# Mutations at the interface of an antibody Fv and a helix-turn-helix regulator

The target is a helix-turn-helix transcriptional regulator from Burkholderiaceae, possibly a single domain of it.

Target (residues unprefixed): MLFPIIAATLGKRELDVLRLVAAGLTSKEIGKKLKISPRTVSKHRENLMRKLQIHDMAGLLRIANSLR

Starting Fv (heavy chain H:, light chain L:, each numbered sequentially): VH: EVQLVESGGGLVQPGGSLRLSCAASGFTFSSFHMSWVRQAPGKGPEWVANILTDGSVTHYVDSVKGRFTISRDNAKNSLYLQMNSLRAEDTAVYYCARIMNYRNPRSYWGQGTLVTVSS VL: DIQMTQSPSSLSASVGDRVTVTCRASEFIAIYLNWYQQKPGKAPKVLIYAASNLQSGVPSRFSGSGSGTDFTLTISSLQPEDFATYYCQQLLYNPATFGQGTKLEIK

Predicted complex (target, then binder):
Amino acid sequence: MLFPIIAATLGKRELDVLRLVAAGLTSKEIGKKLKISPRTVSKHRENLMRKLQIHDMAGLLRIANSLR
Amino acid sequence: EVQLVESGGGLVQPGGSLRLSCAASGFTFSSFHMSWVRQAPGKGPEWVANILTDGSVTHYVDSVKGRFTISRDNAKNSLYLQMNSLRAEDTAVYYCARIMNYRNPRSYWGQGTLVTVSS
Amino acid sequence: DIQMTQSPSSLSASVGDRVTVTCRASEFIAIYLNWYQQKPGKAPKVLIYAASNLQSGVPSRFSGSGSGTDFTLTISSLQPEDFATYYCQQLLYNPATFGQGTKLEIK
């Protein structure tokens, strides 16, 4: 189920992290690509999951795929 | 059954302040992100501000930053918009809106409350 | 900010006509687009969410299509109650901008 208003609650960095998680990158790989620490990536992942009100990877992947 | 009822609009002079309220009923208010949307006469709607379920994060359109504050009181099922330093271009009908989520894709807007900023 | 440009700005049509209106985003927004109907004195009502999904309670004569930057709302056979102003809105980026509207009038 798609929720089009949800993306407007995310910051640009959180959208970047969301796309890279959906591409299969680890927090370490995302941190290298975005030039931020893996701990900061994990924080962004936690925040975007909370903002999107999702609790699993399947939900996250559905939303990320809808961004393509 | 879902209701959003706005109040607090009126006529105010430039530079003045107003506080808008939105009373929510018919749903679990604390489970939804909320927003304010405004519509100036003869123009399309303009998204103004949103607030997360717990009030932790707020966003604003640039034209109102520093002047408007969105807030919520989940115990009272209420959403607020404090509007300071009002300008003529803030004249609009202000709508309270429930932001759709993945479990509840239905969109609900209130009936609106008119704010007129005029000398 | 992402600009949403609707076409046409207004049109006249008869009951029973098939009508299409378009919405173009200045940047890629994937499927994050809603369509709204607004009648005078009323709040906008969501018709279509996520580009092509019909909102509950909306008649099946309404449909939406498109992704990316180009989107279309279609009314397959106009009814008297469909004369209104229609808006699109992108919901991918802050601020979640609306188009300027398309006014649909009776001919």

All structures and effects on binding described here are computed predictions, not measurements.

## 1. H:Arg103Glu

The first candidate reverses a charge in CDR-H3, where H:Arg103 only grazes the target's His55. By the score it is level with the starting design, which is kept. The glutamate finds no lasting partner, suggesting that charge matters little at this peripheral position.

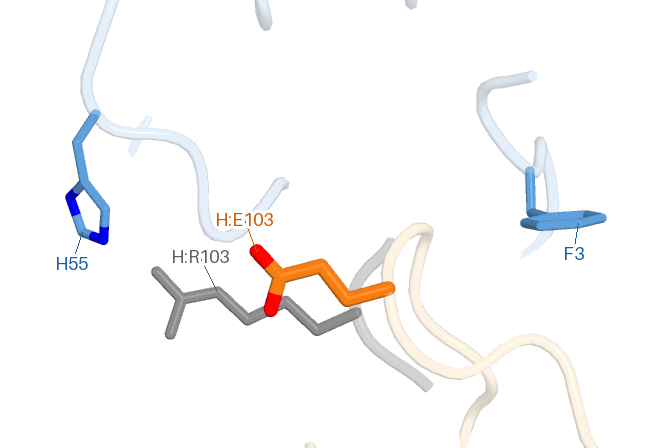
H:Arg103Glu near Phe3 and His55, with the old side chain gray, the new one orange and target residues blue. These views use one predicted model apiece and draw its polar contacts as dashes; the text goes by what most predictions agree on, which may be fewer bonds.

## 2. H:Pro105Ile/L:Asn34Met/L:Ala96Met

H:Pro105 in CDR-H3 brushes Phe3, L:Ala96 in CDR-L3 brushes Ala8, and L:Asn34 in CDR-L1 has no stable contact. The candidate is superior by the score, and all three mutations carry forward. L:Met96 packs against Ala7 and Ala8, H:Ile105 skims Met1, Leu2 and Phe3, and L:Met34 makes no persistent contact, while L:Leu92 loses Leu67. Extra nonpolar surface plausibly suits the target's hydrophobic N-terminal segment, although the contributions cannot be separated.

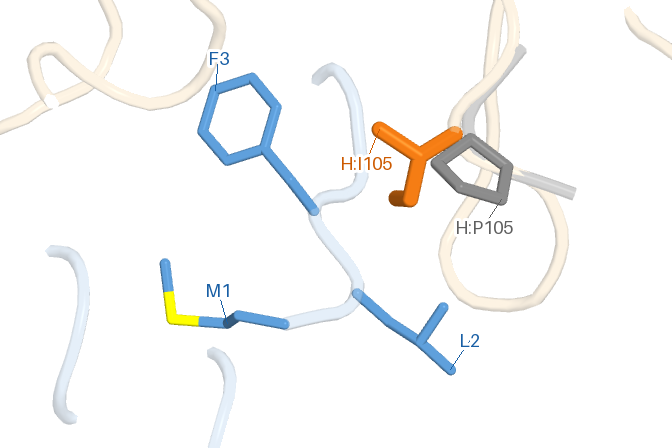
H:Pro105Ile beside Met1, Leu2 and Phe3.

## 3. H:Ser56Arg/H:Tyr102Leu/L:Tyr93Ser

H:Tyr102 in CDR-H3 rests on Leu2 and Ile54, while L:Tyr93 in CDR-L3 lies against Leu15 and hydrogen-bonds to Arg19. H:Ser56 in CDR-H2 has no steady partner. The score marks this combination as inferior to the best design so far. H:Leu102 adds Pro4 and Ile63, but H:Arg56 stays unengaged and L:Ser93 merely grazes Ala8. Serine cannot match tyrosine's reach, so the lost grip on Leu15 and Arg19 is a likely cost.

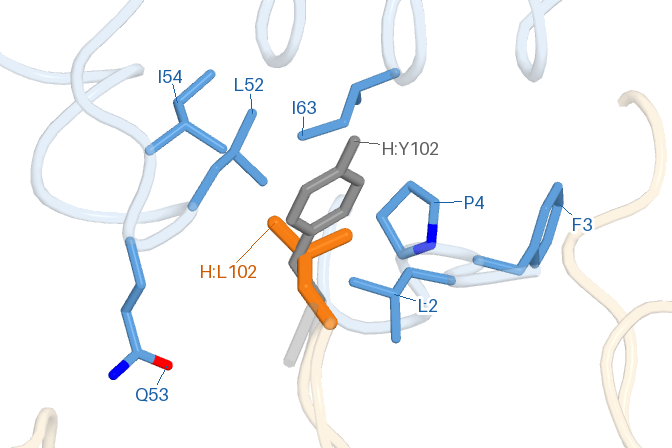
H:Tyr102Leu among Leu2, Pro4, Ile54 and Ile63.

## 4. L:Tyr32Phe/L:Asn94Leu

L:Tyr32 in CDR-L1 contacts Phe3, Ile6, Ser66 and Leu67 and hydrogen-bonds to Ser66. L:Asn94 in CDR-L3 touches Ala7 and bonds to its backbone. The pair proves inferior by the score. L:Phe32 keeps most of the packing, exchanging Ile6 for Ala7, and L:Leu94 meets Ala8. Neither side chain can form a hydrogen bond, and a new backbone bond from L:Leu91 to Ala8 apparently fails to compensate.

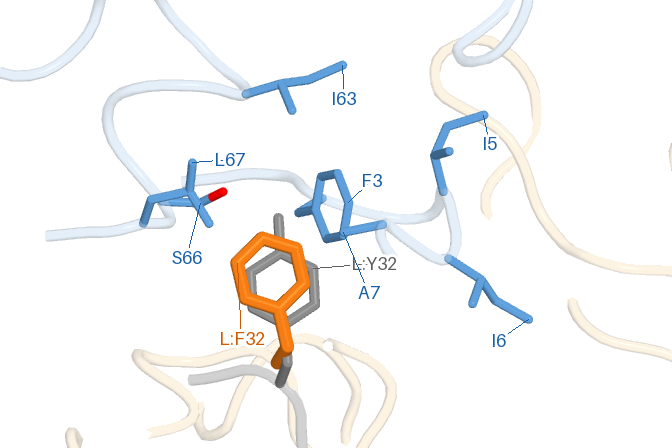
L:Tyr32Phe with Phe3, Ile6, Ala7, Ser66 and Leu67.

## 5. H:Tyr102Ile

This mutation replaces the CDR-H3 ring that rests on Leu2 and Ile54. The result is superior by the score and becomes the best design so far. H:Ile102 retains both partners and adds Gln53. Because nothing else changes, the gain belongs to this mutation, perhaps because a compact, branched side chain fits the largely aliphatic patch more closely.

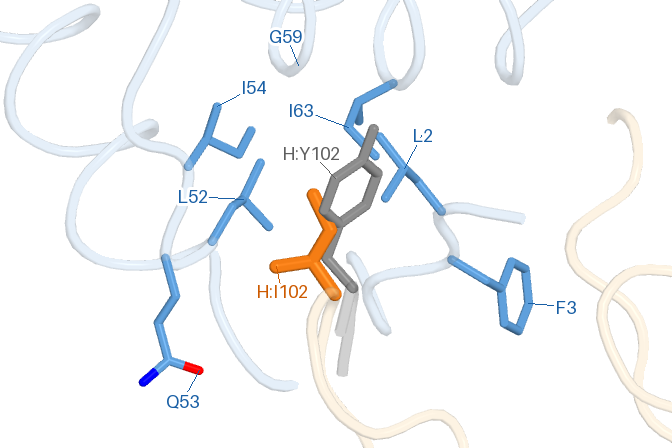
H:Tyr102Ile beside Leu2, Gln53 and Ile54.

## 6. H:His59Gln/L:Leu91Ala

H:His59 in CDR-H2 lacks a stable contact, whereas L:Leu91 in CDR-L3 packs against Phe3 and Ile5 and shares a backbone hydrogen bond with Ala7. By the score, the candidate is inferior. The binding pose shifts, with H:Gln59 bonding to the backbone of Ala8 and Thr9, and L:Ala91 touching Ile6 and pairing with the backbone of Ala7 and Ala8.

These gains may be outweighed by three losses in CDR-H2: the packing of H:Asn50 on Ala8, the H:Asp54 salt bridge to Arg50, and the H:Thr58 hydrogen bond to the Ala8 backbone.

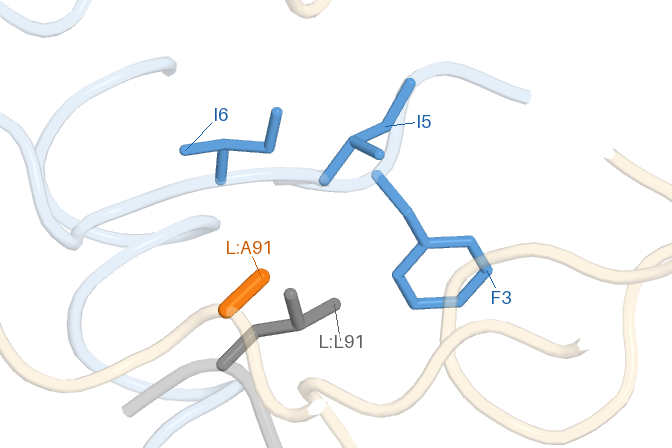
L:Leu91Ala near Phe3, Ile5 and Ile6.

## 7. H:Val57Ile/H:Ile105Pro/L:Leu91Ala

H:Val57 in CDR-H2 has no regular partner, H:Ile105 skims Met1 and Phe3, and L:Leu91 holds Phe3, Ile5 and the Ala7 backbone. Together the mutations are inferior by the score. In a displaced pose, H:Ile57 reaches Asn47 and Lys51, H:Pro105 is out of steady contact, and L:Ala91 only brushes Ile6, Ala7 and Ala8. The same three CDR-H2 interactions vanish, which suggests a poorer seating on the N-terminal segment.

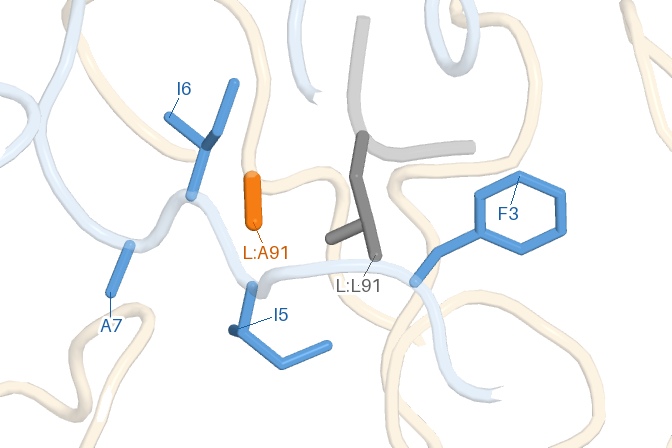
L:Leu91Ala with Phe3, Ile5, Ile6 and Ala7.

## 8. H:Val57Ile/H:His59Gln/H:Ile105Pro

Of these heavy-chain residues, only H:Ile105 touches the target, lightly, at Met1 and Phe3. The candidate comes out inferior by the score. H:Ile57 meets Lys51, H:Gln59 packs on Thr9 and bonds to its backbone, and H:Pro105 has no stable contact. The pose moves and the three CDR-H2 interactions are lost even with L:Leu91 intact, so that disruption does not require the light-chain mutation.

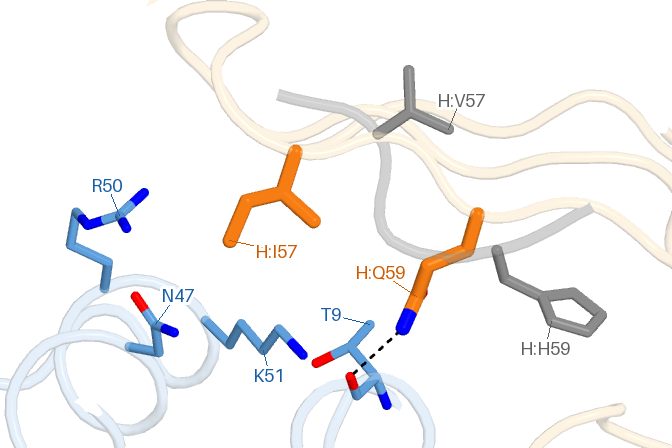
H:His59Gln and H:Val57Ile near Thr9, Asn47, Arg50 and Lys51, with the old binder superimposed on the new pose.

## 9. L:Met34Asn/L:Leu91Ala

In the best design so far, L:Met34 and L:Leu91 both pack against Phe3, and the leucine also engages Ile5 and the Ala7 backbone. Changing both gives a design inferior by the score. L:Asn34 has no lasting contact, and L:Ala91 keeps only its backbone bond. H:Met100 and L:Ala50 also lose Phe3, and L:Asn94 loses its bond to Ala7. Removing two hydrophobic side chains probably leaves the phenylalanine poorly enclosed.

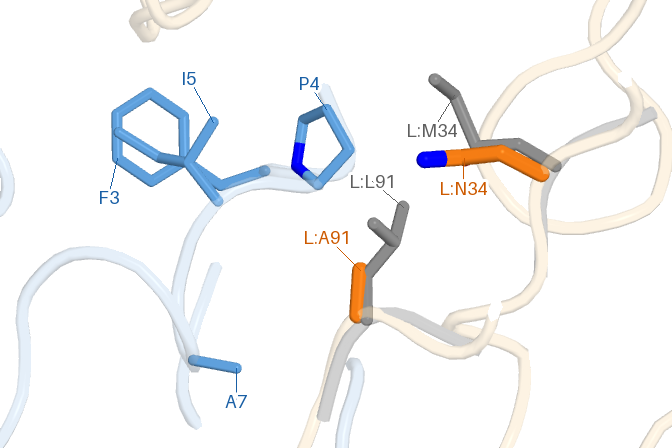
L:Leu91Ala and L:Met34Asn around Phe3, Pro4, Ile5 and Ala7.

## 10. L:Met34Trp

Here a large aromatic side chain replaces the methionine that contacts Phe3. The score places it as inferior to the best design so far. L:Trp34 barely reaches Phe3, H:Met100 and L:Tyr32 lose that residue, and L:Met96 loses Ile5. A rigid indole seems to disturb a pocket to which flexible methionine can adapt.

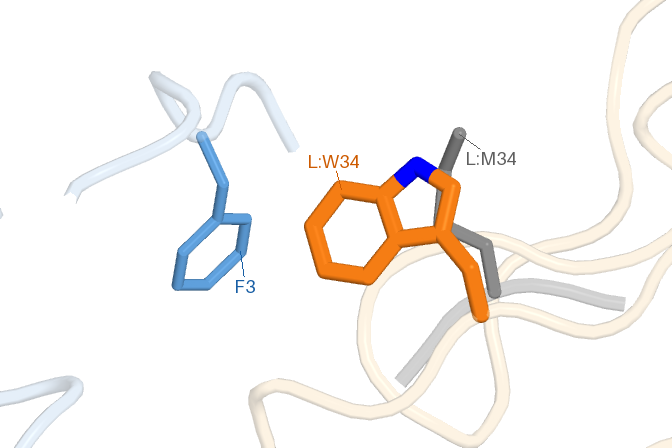
L:Met34Trp beside Phe3.

## 11. L:Phe28Leu/L:Leu92Met

L:Phe28 in CDR-L1 lies against the terminal Arg68, and L:Leu92 in CDR-L3 against Ile6. This candidate is inferior by the score. L:Leu28 makes no steady contact, L:Met92 exchanges Ile6 for Leu67, and L:Ile31 loses Ser66. Weaker packing on Ile6 or on the target's C-terminal end could be responsible.

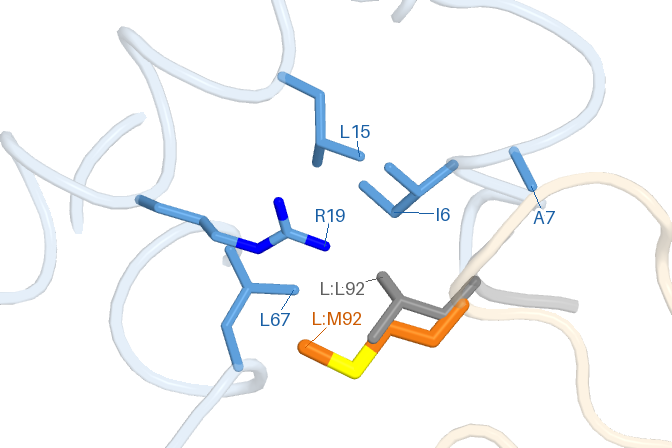
L:Leu92Met among Ile6, Leu15 and Leu67.

## 12. H:Leu52Ile/L:Phe28Tyr

H:Leu52 in CDR-H2 spans Thr9 and Lys51, while L:Phe28 rests on Arg68. Judged by the score, these conservative mutations are inferior. L:Tyr28 trades packing for a hydrogen bond to the Arg68 backbone, and H:Ile52 keeps only Thr9. H:Asn50 gains a bond to the Ala8 backbone, but H:Thr58 loses its own and the H:Asp54 salt bridge breaks. Branching nearer the main chain may unsettle CDR-H2, though the tyrosine could share responsibility.

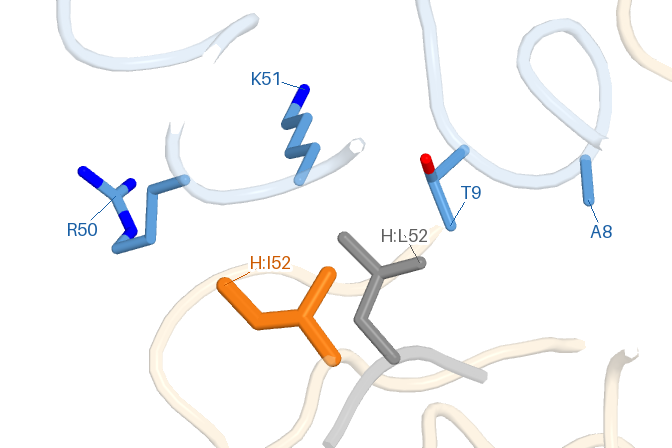
H:Leu52Ile near Ala8, Thr9, Arg50 and Lys51.

## 13. H:His59Gln

The CDR-H2 histidine, which has no stable target contact, is now mutated alone. The single mutation is inferior by the score. H:Gln59 again packs on Thr9 and bonds to its backbone, while H:Asn50, H:Asp54 and H:Thr58 lose their partners. Glutamine is thus sufficient for the pattern seen in candidates 6 and 8, and its new bond appears to compete with a more favorable arrangement.

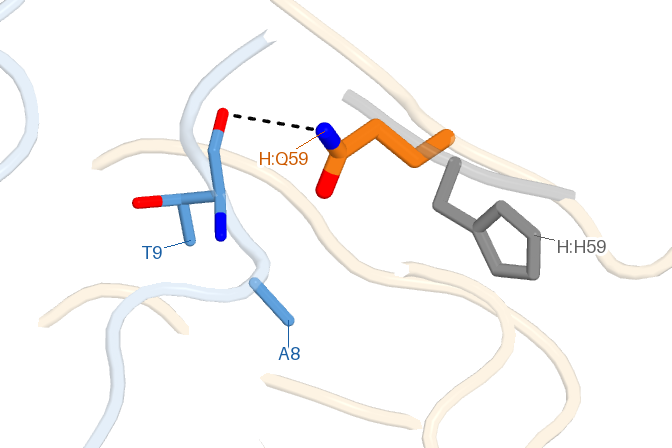
H:His59Gln near Ala8 and Thr9, with the old binder superimposed on the new pose.

## 14. H:Asn101Ile/L:Tyr32Gly

H:Asn101 in CDR-H3 touches and hydrogen-bonds to Gln53. L:Tyr32 covers Phe3, Ile6, Ser66 and Leu67, with a hydrogen bond to Ser66. The candidate is markedly inferior by the score, and its predicted placement is too uncertain for contacts to be assigned. Glycine removes a ring that bridges both ends of the target, and isoleucine cannot reproduce the bond to Gln53, so either or both may explain the drop.

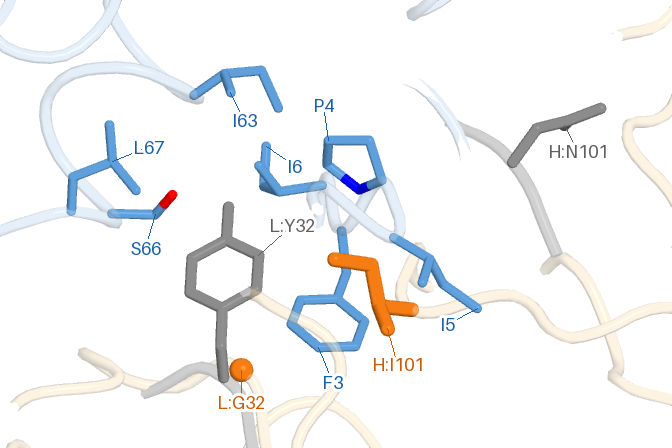
L:Tyr32Gly and H:Asn101Ile, with the variant superimposed on the earlier design's pose and Phe3, Ile6, Ser66 and Leu67 drawn.

## 15. H:Ile102Tyr/L:Asn53Trp

H:Ile102 packs against Leu2, Gln53 and Ile54, and L:Asn53 in CDR-L2 just reaches Met1. The two aromatic replacements are inferior by the score. L:Trp53 meets Phe3, and H:Tyr102 adds Phe3 and Ile63 but gives up Gln53, while H:Asn50 and H:Thr58 lose Ala8. The result agrees with the preference for isoleucine in candidate 5, leaving the tryptophan's own effect unresolved.

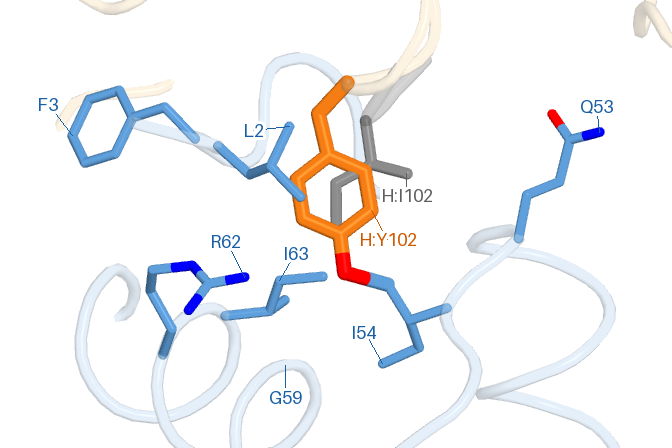
H:Ile102Tyr among Leu2, Phe3, Gln53, Ile54 and Ile63.

## 16. L:Phe28His/L:Leu91Ala

L:Phe28 rests on Arg68, and L:Leu91 contacts Phe3 and Ile5 while bonding to the Ala7 backbone. This pair is superior by the score, and both mutations are retained. L:His28 only grazes Arg68. L:Ala91 keeps Ile5 and forms backbone hydrogen bonds with both Ile6 and Ala7, and L:Met34 gains Ile5.

The smaller side chain may let the main chains approach while methionine fills the vacated space. Its earlier appearances, in inferior candidates, came with CDR-H2 mutations or the loss of L:Met34, so any benefit seems to depend on context. Neither mutation is tested alone, and the contacts do not explain the role of histidine.

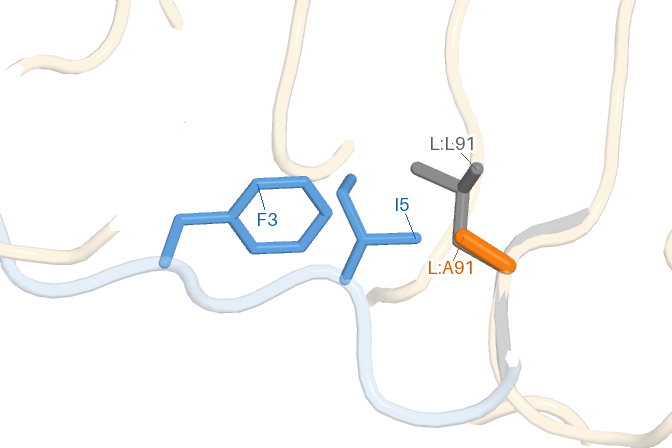
L:Leu91Ala beside Phe3 and Ile5.

## The resulting design and what the target favors

Candidate 16 is the best overall, combining H:Tyr102Ile/H:Pro105Ile with L:Phe28His/L:Asn34Met/L:Leu91Ala/L:Ala96Met. It is far superior to the starting design by the score, with moderate confidence in the predicted interface.

Final Fv: VH: EVQLVESGGGLVQPGGSLRLSCAASGFTFSSFHMSWVRQAPGKGPEWVANILTDGSVTHYVDSVKGRFTISRDNAKNSLYLQMNSLRAEDTAVYYCARIMNIRNIRSYWGQGTLVTVSS VL: DIQMTQSPSSLSASVGDRVTVTCRASEHIAIYLMWYQQKPGKAPKVLIYAASNLQSGVPSRFSGSGSGTDFTLTISSLQPEDFATYYCQQALYNPMTFGQGTKLEIK

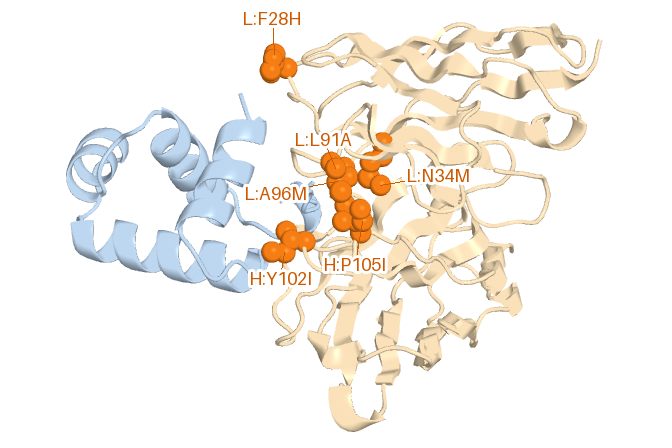
The final complex, with the target pale blue, the binder pale orange and side chains that differ from the start as orange spheres.

The predictions favor a binder that encloses the target's N-terminal segment, from Met1 to Thr9. Phe3 and Ile5 suit adaptable hydrophobic partners such as H:Met100 and L:Met34, with L:Met96 extending the packing to Ala7 and Ala8. The segment's backbone takes hydrogen bonds from L:Ala91, L:Asn94 and H:Thr58. Nearby, the patch around Leu2, Gln53 and Ile54 prefers compact H:Ile102 to tyrosine.

Around this core, the favored designs keep side chains that can hydrogen-bond: L:Tyr32 at Ser66, L:Tyr93 at Arg19 and H:Asn101 at Gln53, the tyrosines also supplying broad packing. Evidence for these comes from combined mutations, as it does for keeping H:Leu52 against Thr9 and Lys51 and L:Leu92 against Ile6.

The predictions disfavor tryptophan at L:34, glutamine at H:59, and stripping hydrophobic bulk from L:34 and L:91 together. More generally, they caution against new contacts that displace the hold of CDR-H2 on Ala8.